The target is a flavin reductase-like domain-containing protein from Phycisphaeraceae. Its site spans a short helix, neighboring strands and several loops, mixing charged and nonpolar side chains.

Target sequence: MSSILERVPWATWVMTAAHDGQRSGMIVRWVQRCANEPMLISVAVKKCHSLEPLIRDSRGFALNLIDESDRLLLKKFDTYRAPDEHGDPFDALEVSTWATGSPILRRARAAFDCEVVRHLDLEADCELFIGHVLEAKVVTPGG

The starting design is a 63-residue helical minibinder: MTRKERRIERLVRRAYREYRREYGDNADAMAAYFERYLAWSDNYPNDPDRPELIEAFKEFLKQ

Co-folded model of the target and the binder:
Amino acid sequence: MSSILERVPWATWVMTAAHDGQRSGMIVRWVQRCANEPMLISVAVKKCHSLEPLIRDSRGFALNLIDESDRLLLKKFDTYRAPDEHGDPFDALEVSTWATGSPILRRARAAFDCEVVRHLDLEADCELFIGHVLEAKVVTPGG
Amino acid sequence: MTRKERRIERLVRRAYREYRREYGDNADAMAAYFERYLAWSDNYPNDPDRPELIEAFKEFLKQ
């Protein structure tokens, strides 16, 4: 069953958030537009990551579209990092912020900066966020 | 086992499996995270099982 589901198209993103001087990010893949007016985007996210409290408290997040071959970003934002890989995963990365304060990665091809509209437990290994897209821009053309 | 009891057991076991990755053996941290998650998620403010989920997770962590 899982090998057939791997044929479902996906892209690779870094989902980010920040609150009160703290920031975090994780790799996510199951991102879909789900409404046009207002513009809404959904993302399924592995549960219990340090990102979730930051999203909760800031009520915002960003989705940074990246190249699946970008090994640096894939390693820096692996869903589970060993504690001995200390340091801010954003170190040595150029980062900006837009409306929500969520990190926008300059290496990203494009980004969506979102306000949380829904947060749903799927009663599964993932939870679902629905975001209202406040800003959407190409960051690094052609990549 | 009733449908309610099966749901509670499934959710509690999954929460433990996921939270243990982040919090190790820190039962107080896992219990606090679970309670906050149930308060913040859109699903649970009106879920009649919410009080039992909180207590069941605390009991599970004592094992």

Every structure and outcome here is a model's prediction, presumably a sensible estimate but never a measurement. Each round makes substitutions in the working design, the best binder so far.

What happens when leucine 11 and arginine 14 both change to lysine? From the binder's first helix, they touch target Glu123 and Ala124, respectively. Predicted affinity decreases, and no reliable placement emerges. Lysine may fit this loop poorly despite its complementary charge.

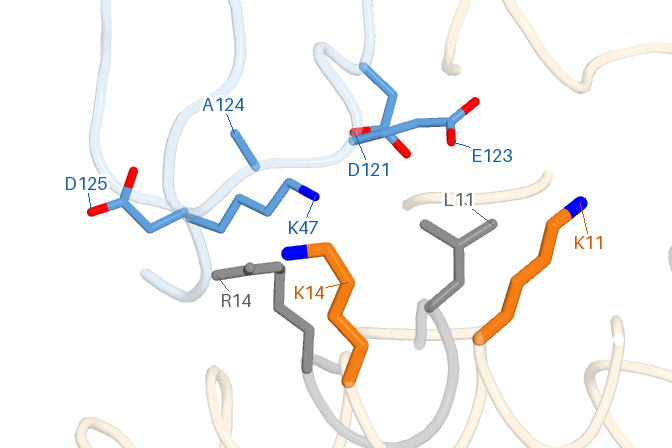
Leucine 11 and arginine 14 to lysine near target Glu123 and Ala124, with old side chains gray, new ones orange and target residues blue. Throughout, dashed lines are the polar contacts of just the one model drawn; some don't hold up in repeat predictions, and the text doesn't count them.

What about glutamate 18 to lysine with glutamate 22 to serine? Also in the first helix, Glu18 grazes target Lys47, Cys48 and Asp125, while Glu22 rests against Cys48. The variant ranks lower, and its position is uncertain. Repulsion between the new lysine and target Lys47 is one possible cause.

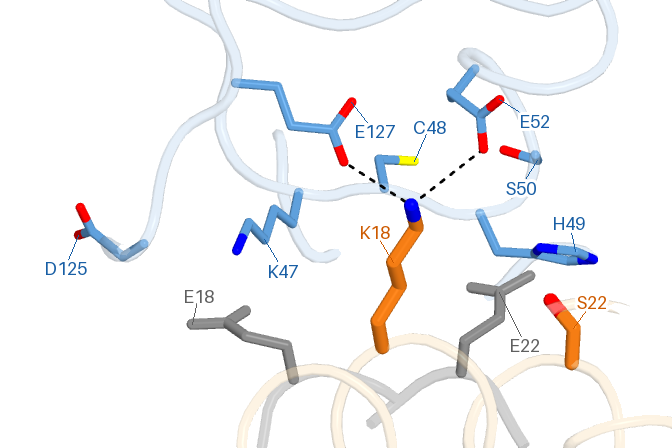
Glutamate 18 to lysine and glutamate 22 to serine, near target Lys47 and Cys48.

How do tyrosine 33 to alanine and asparagine 43 to tyrosine fare? Tyr33, in the second helix, touches target Cys48 and hydrogen-bonds to Glu52; the binder's loop residue Asn43 touches target Leu120 and bonds to Asp121's backbone. Predicted binding is weaker, with no dependable pose, perhaps because both substitutions disturb hydrogen-bonding anchors.

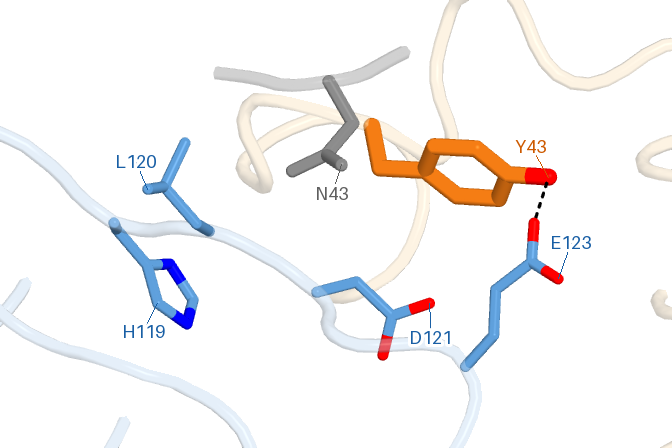
Asparagine 43 to tyrosine, near target Leu120 and Asp121.

What follows from glutamate 22 to glycine and tryptophan 40 to tyrosine? Glu22 touches target Cys48; Trp40, in the second helix, hydrogen-bonds to target Glu52 and lies against Arg56, His119 and Phe129. Predicted affinity increases, and both substitutions join the working design. Tyr40 keeps target Arg56 and His119, Gly22 skims target Tyr80 and Ala82, and binder Tyr23 and Tyr33 now reach target Pro83. The smaller residues may let the binder settle closer.

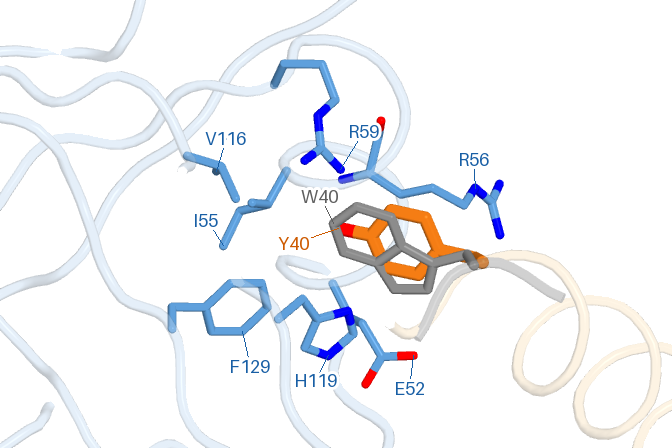
Tryptophan 40 to tyrosine, near target Glu52, Arg56 and His119.

How does the design respond to glycine 22 to phenylalanine and tyrosine 40 to valine? Gly22 hardly meets the target, whereas Tyr40 leans on its Arg56 and His119. This pair ranks lower. Phe22 reaches target His49 and Pro83, apparently displacing binder Tyr23 and Tyr33 from that proline, and Val40 loses target His119.

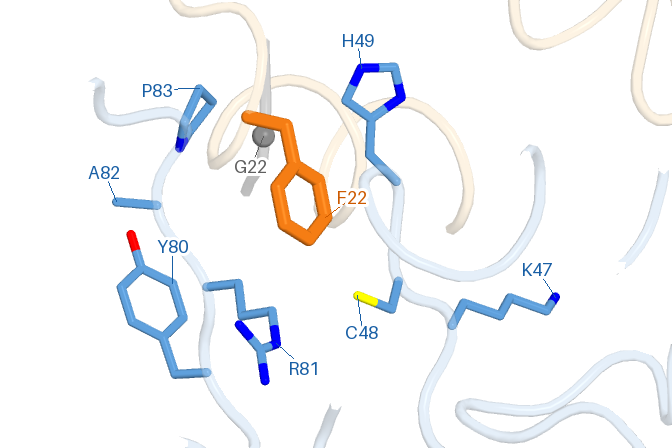
Glycine 22 to phenylalanine, near target His49 and Pro83.

What comes of arginine 14 to glutamate and glutamate 18 to tyrosine? Arg14 touches target Ala124, and Glu18 now rests on target Lys47 and Asp125. Predicted affinity decreases. Tyr18 adds contact with target Ala124 and a bond to Asp125's backbone, but Glu14 only brushes target Glu123. An acid may be unwelcome beside this acidic loop.

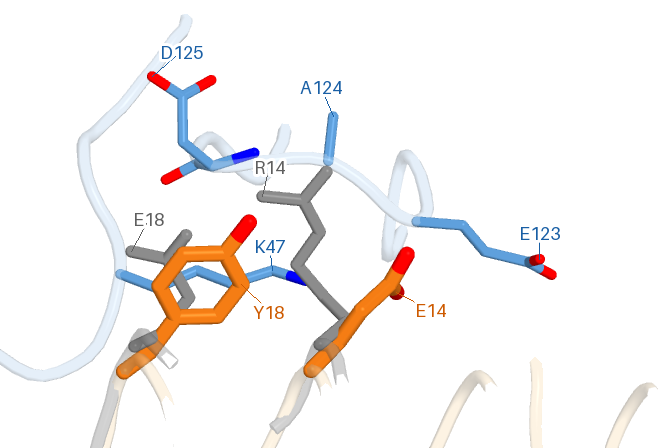
Arginine 14 to glutamate and glutamate 18 to tyrosine, near target Lys47, Ala124 and Asp125.

What if glycine 22 and tyrosine 40 both change to proline? The first skims target Tyr80 and Ala82; the second contacts target Arg56 and His119. Predicted binding is far weaker, and the binder cannot be placed with confidence. Proline lacks the backbone hydrogen that helices use for bonding, so it may distort either helix.

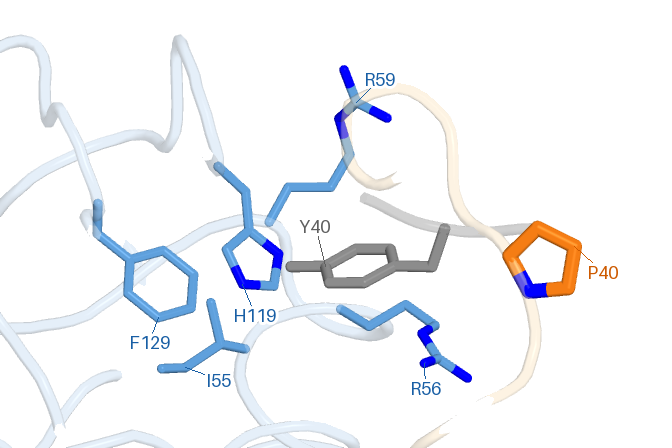
Tyrosine 40 to proline, near target Arg56 and His119.

Where do leucine 11 to serine and tyrosine 19 to tryptophan lead? These first-helix residues touch target Glu123 and Cys48, respectively. The variant ranks far lower, without a trustworthy pose. Lost packing at 11 or excess bulk at 19 could be responsible.

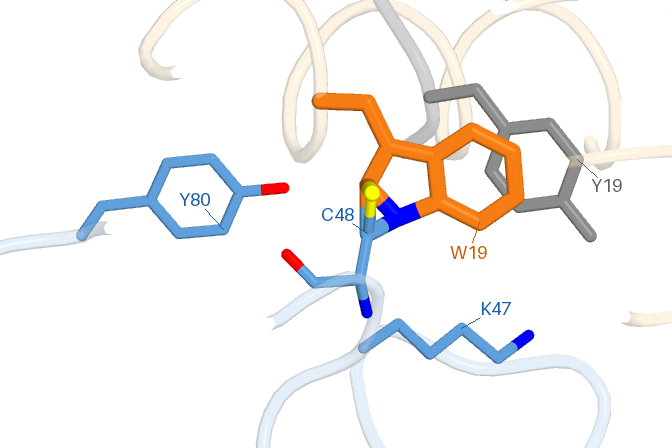
Tyrosine 19 to tryptophan, near target Lys47, Cys48 and Tyr80.

What is the effect of arginine 14 to glutamine and tyrosine 23 to phenylalanine? Along the first helix, Arg14 touches target Ala124 and Tyr23 touches target Pro83. Predicted binding is stronger, and both are carried forward. Each keeps its contact, Phe23 adds target Cys48, and binder Glu18 gains a salt bridge to target Lys46. A ring without a hydroxyl may better suit the nonpolar cysteine and proline.

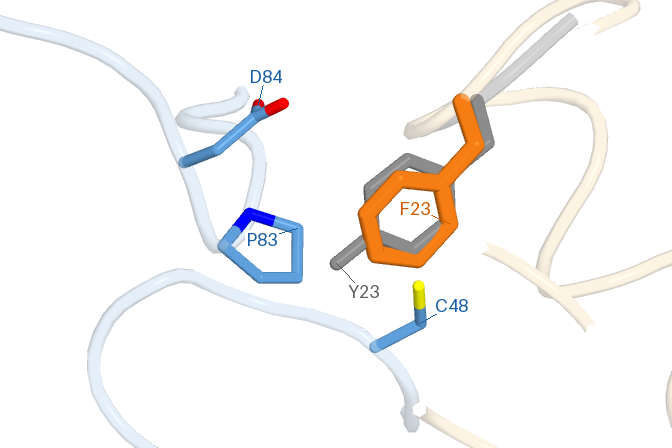
Tyrosine 23 to phenylalanine, near target Cys48 and Pro83.

How about leucine 11 to asparagine with tyrosine 33 to threonine? Leu11 touches target Glu123; Tyr33 spans target Cys48, Glu52 and Pro83, hydrogen-bonding to the glutamate. Predicted affinity decreases sharply, leaving no convincing pose. Threonine is probably too short to replace the ring, though losing the leucine may also matter.

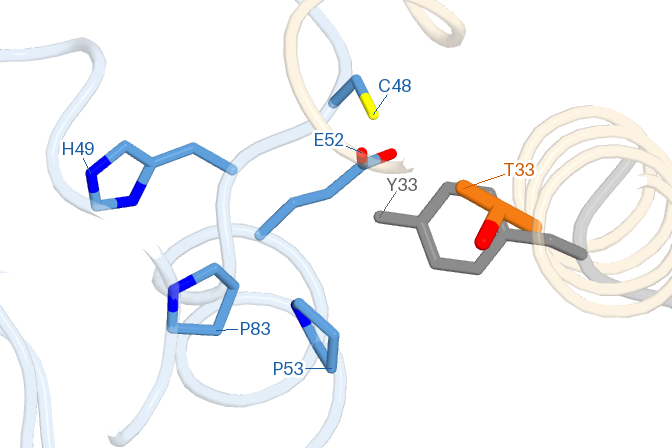
Tyrosine 33 to threonine, near target Cys48, Glu52 and Pro83.

What do tyrosine 37 to histidine and tyrosine 44 to phenylalanine do? Both tyrosines hydrogen-bond to target Asp121, Tyr44 from the loop and Tyr37 from the second helix; the latter also bonds to target Glu127 and touches Glu52 and His119. The result ranks lower. His37 bonds to target Glu52 and Asp121 but leaves His119, Phe44 keeps only its packing, and binder Glu18 loses its salt bridge. These losses seem to outweigh new bonds from Gln14 to the target backbone.

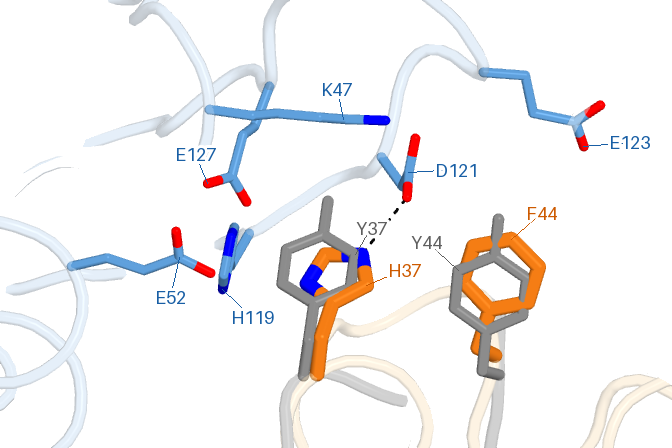
Tyrosine 37 to histidine and tyrosine 44 to phenylalanine, near target Glu52, His119 and Asp121.

What happens with arginine 36 to lysine and proline 45 to lysine? Arg36, in the second helix, lies against the like-charged target Arg56; Pro45, in the loop, has no lasting target contact. Predicted affinity increases greatly, and both enter the working design. The lysines' own contacts are unchanged and do not explain this. Elsewhere, binder Tyr40 reaches target Phe129 and binder Ser41 bonds to target His119 and Asp121's backbone, while binder Tyr37 loses its bond to target Glu127. Removing proline may relax the loop, but neither substitution is tested alone.

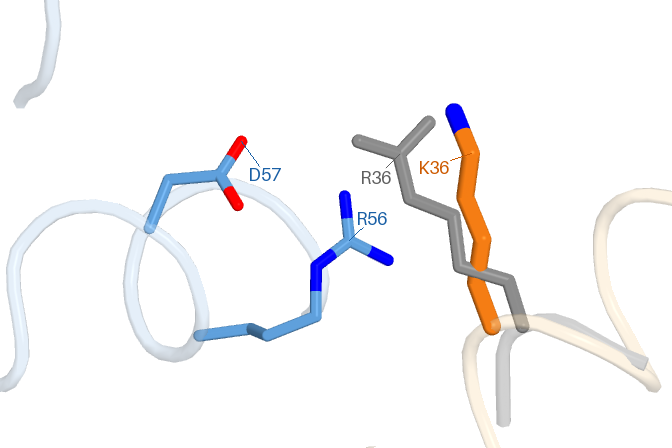
Arginine 36 to lysine, near target Arg56 and Asp57.

How do arginine 10 to lysine and tyrosine 44 to arginine compare? Arg10, in the first helix, grazes target Glu123, and Tyr44 bonds to target Asp121. Predicted binding is about the same, so the working design stays. Lys10 makes no steady contact, while Arg44 forms salt bridges with both acids, perhaps merely repaying what tyrosine provides.

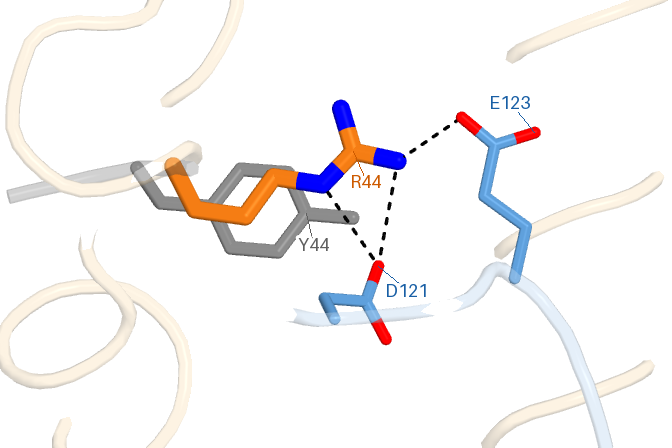
Tyrosine 44 to arginine, near target Asp121 and Glu123.

What results from glycine 22 to tryptophan and tyrosine 37 to serine? Gly22 skims target Cys48 and the loop around Pro83; Tyr37 contacts target Glu52, His119 and Asp121. This design ranks far lower. Trp22 covers target Cys48, His49 and Pro83, seemingly crowding binder Phe23 and Tyr33 off the proline. Ser37 bonds to target Glu52 but loses the ring's packing.

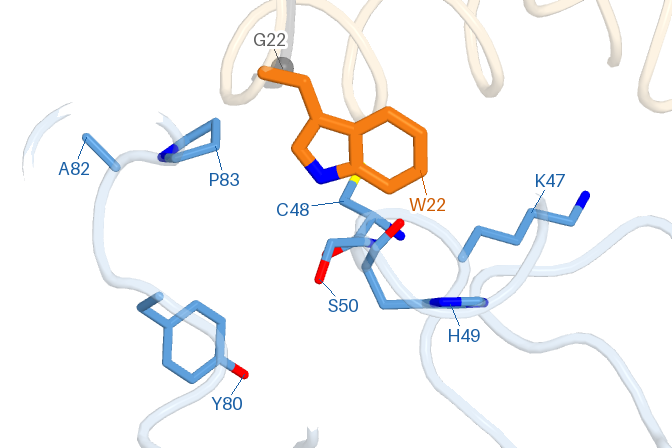
Glycine 22 to tryptophan, near target Cys48, His49 and Pro83.

What about arginine 7 to tyrosine and glutamate 18 to valine? These first-helix residues form salt bridges with target Glu123 and Lys46, respectively. Predicted binding is weaker. Tyr7 scarcely reaches target Glu123 and Val18 touches only target Lys47, so the lost charge pairs are a likely cause.

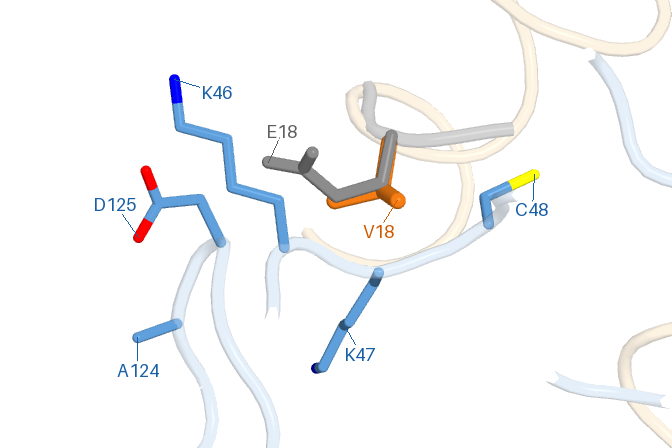
Glutamate 18 to valine, near target Lys46 and Lys47.

What if alanine 32 to aspartate accompanies tyrosine 44 to arginine? Ala32, in the second helix, has no regular target partner, while Tyr44 bonds to target Asp121. Predicted affinity is essentially unchanged, and neither is kept. Asp32 stays out of steady contact, and Arg44 again pairs with target Asp121 and Glu123. The cost of shedding water may offset those bridges.

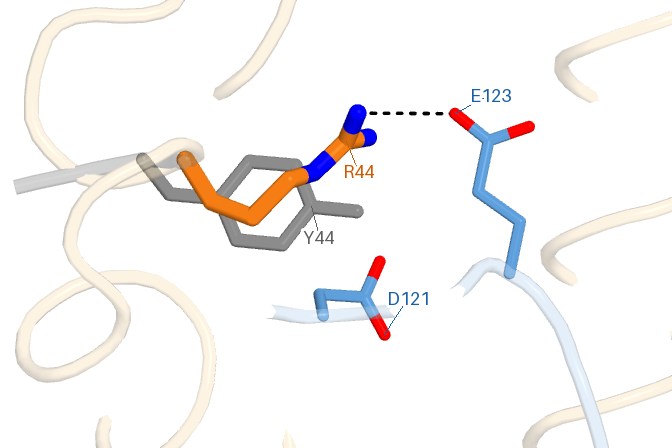
Tyrosine 44 to arginine, beside target Asp121 and Glu123.

How do glycine 22 to valine and tyrosine 40 to phenylalanine fare? Gly22 lightly brushes the target's loops, and Tyr40 rests on target Arg56, His119 and Phe129. The pair ranks lower. Val22 presses on target Cys48, Tyr80, Ala82 and Pro83, and Phe40 adds target Arg59. However, binder Arg7 loses its salt bridge and binder Ser41 its bond to the target backbone, suggesting a shifted fit.

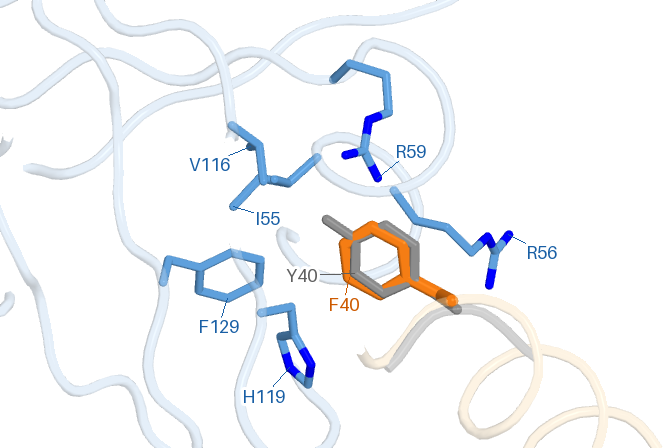
Tyrosine 40 to phenylalanine, near target Arg56, Arg59, His119 and Phe129.

The best design ranks far higher than the start and has a confidently predicted interface. It carries arginine 14 to glutamine, glutamate 22 to glycine, tyrosine 23 to phenylalanine, arginine 36 to lysine, tryptophan 40 to tyrosine and proline 45 to lysine.

Final sequence: MTRKERRIERLVRQAYREYRRGFGDNADAMAAYFEKYLAYSDNYKNDPDRPELIEAFKEFLKQ

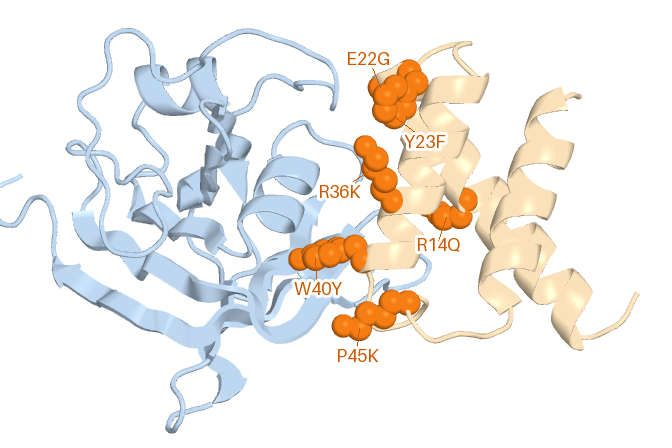
The final complex, with the target pale blue, the binder pale orange and side chains that differ from the start as orange spheres.

Since substitutions come in pairs, preferences at single positions remain inferences. The predictions favor an aromatic binder face: Phe23 and Tyr33 against target Cys48 and Pro83, Tyr33 and Tyr37 hydrogen-bonding to target Glu52 and Asp121, respectively, and Tyr40 against target Arg56, His119 and Phe129. They also favor a polar binder loop, Ser41 to Tyr44, bonding along target Arg118 to Asp121, with lysines at binder positions 36 and 45. In the first helix, Arg7 and Glu18 supply charges opposite to target Glu123 and Lys46, while Leu11 and Gln14 fit against the acidic loop.

Arginine appears tolerated at binder position 44, without predicted gain. The predictions argue against bulk at 22, small replacements for the tyrosines at 33, 37 and 40, polar residues at 11, and proline within the helices.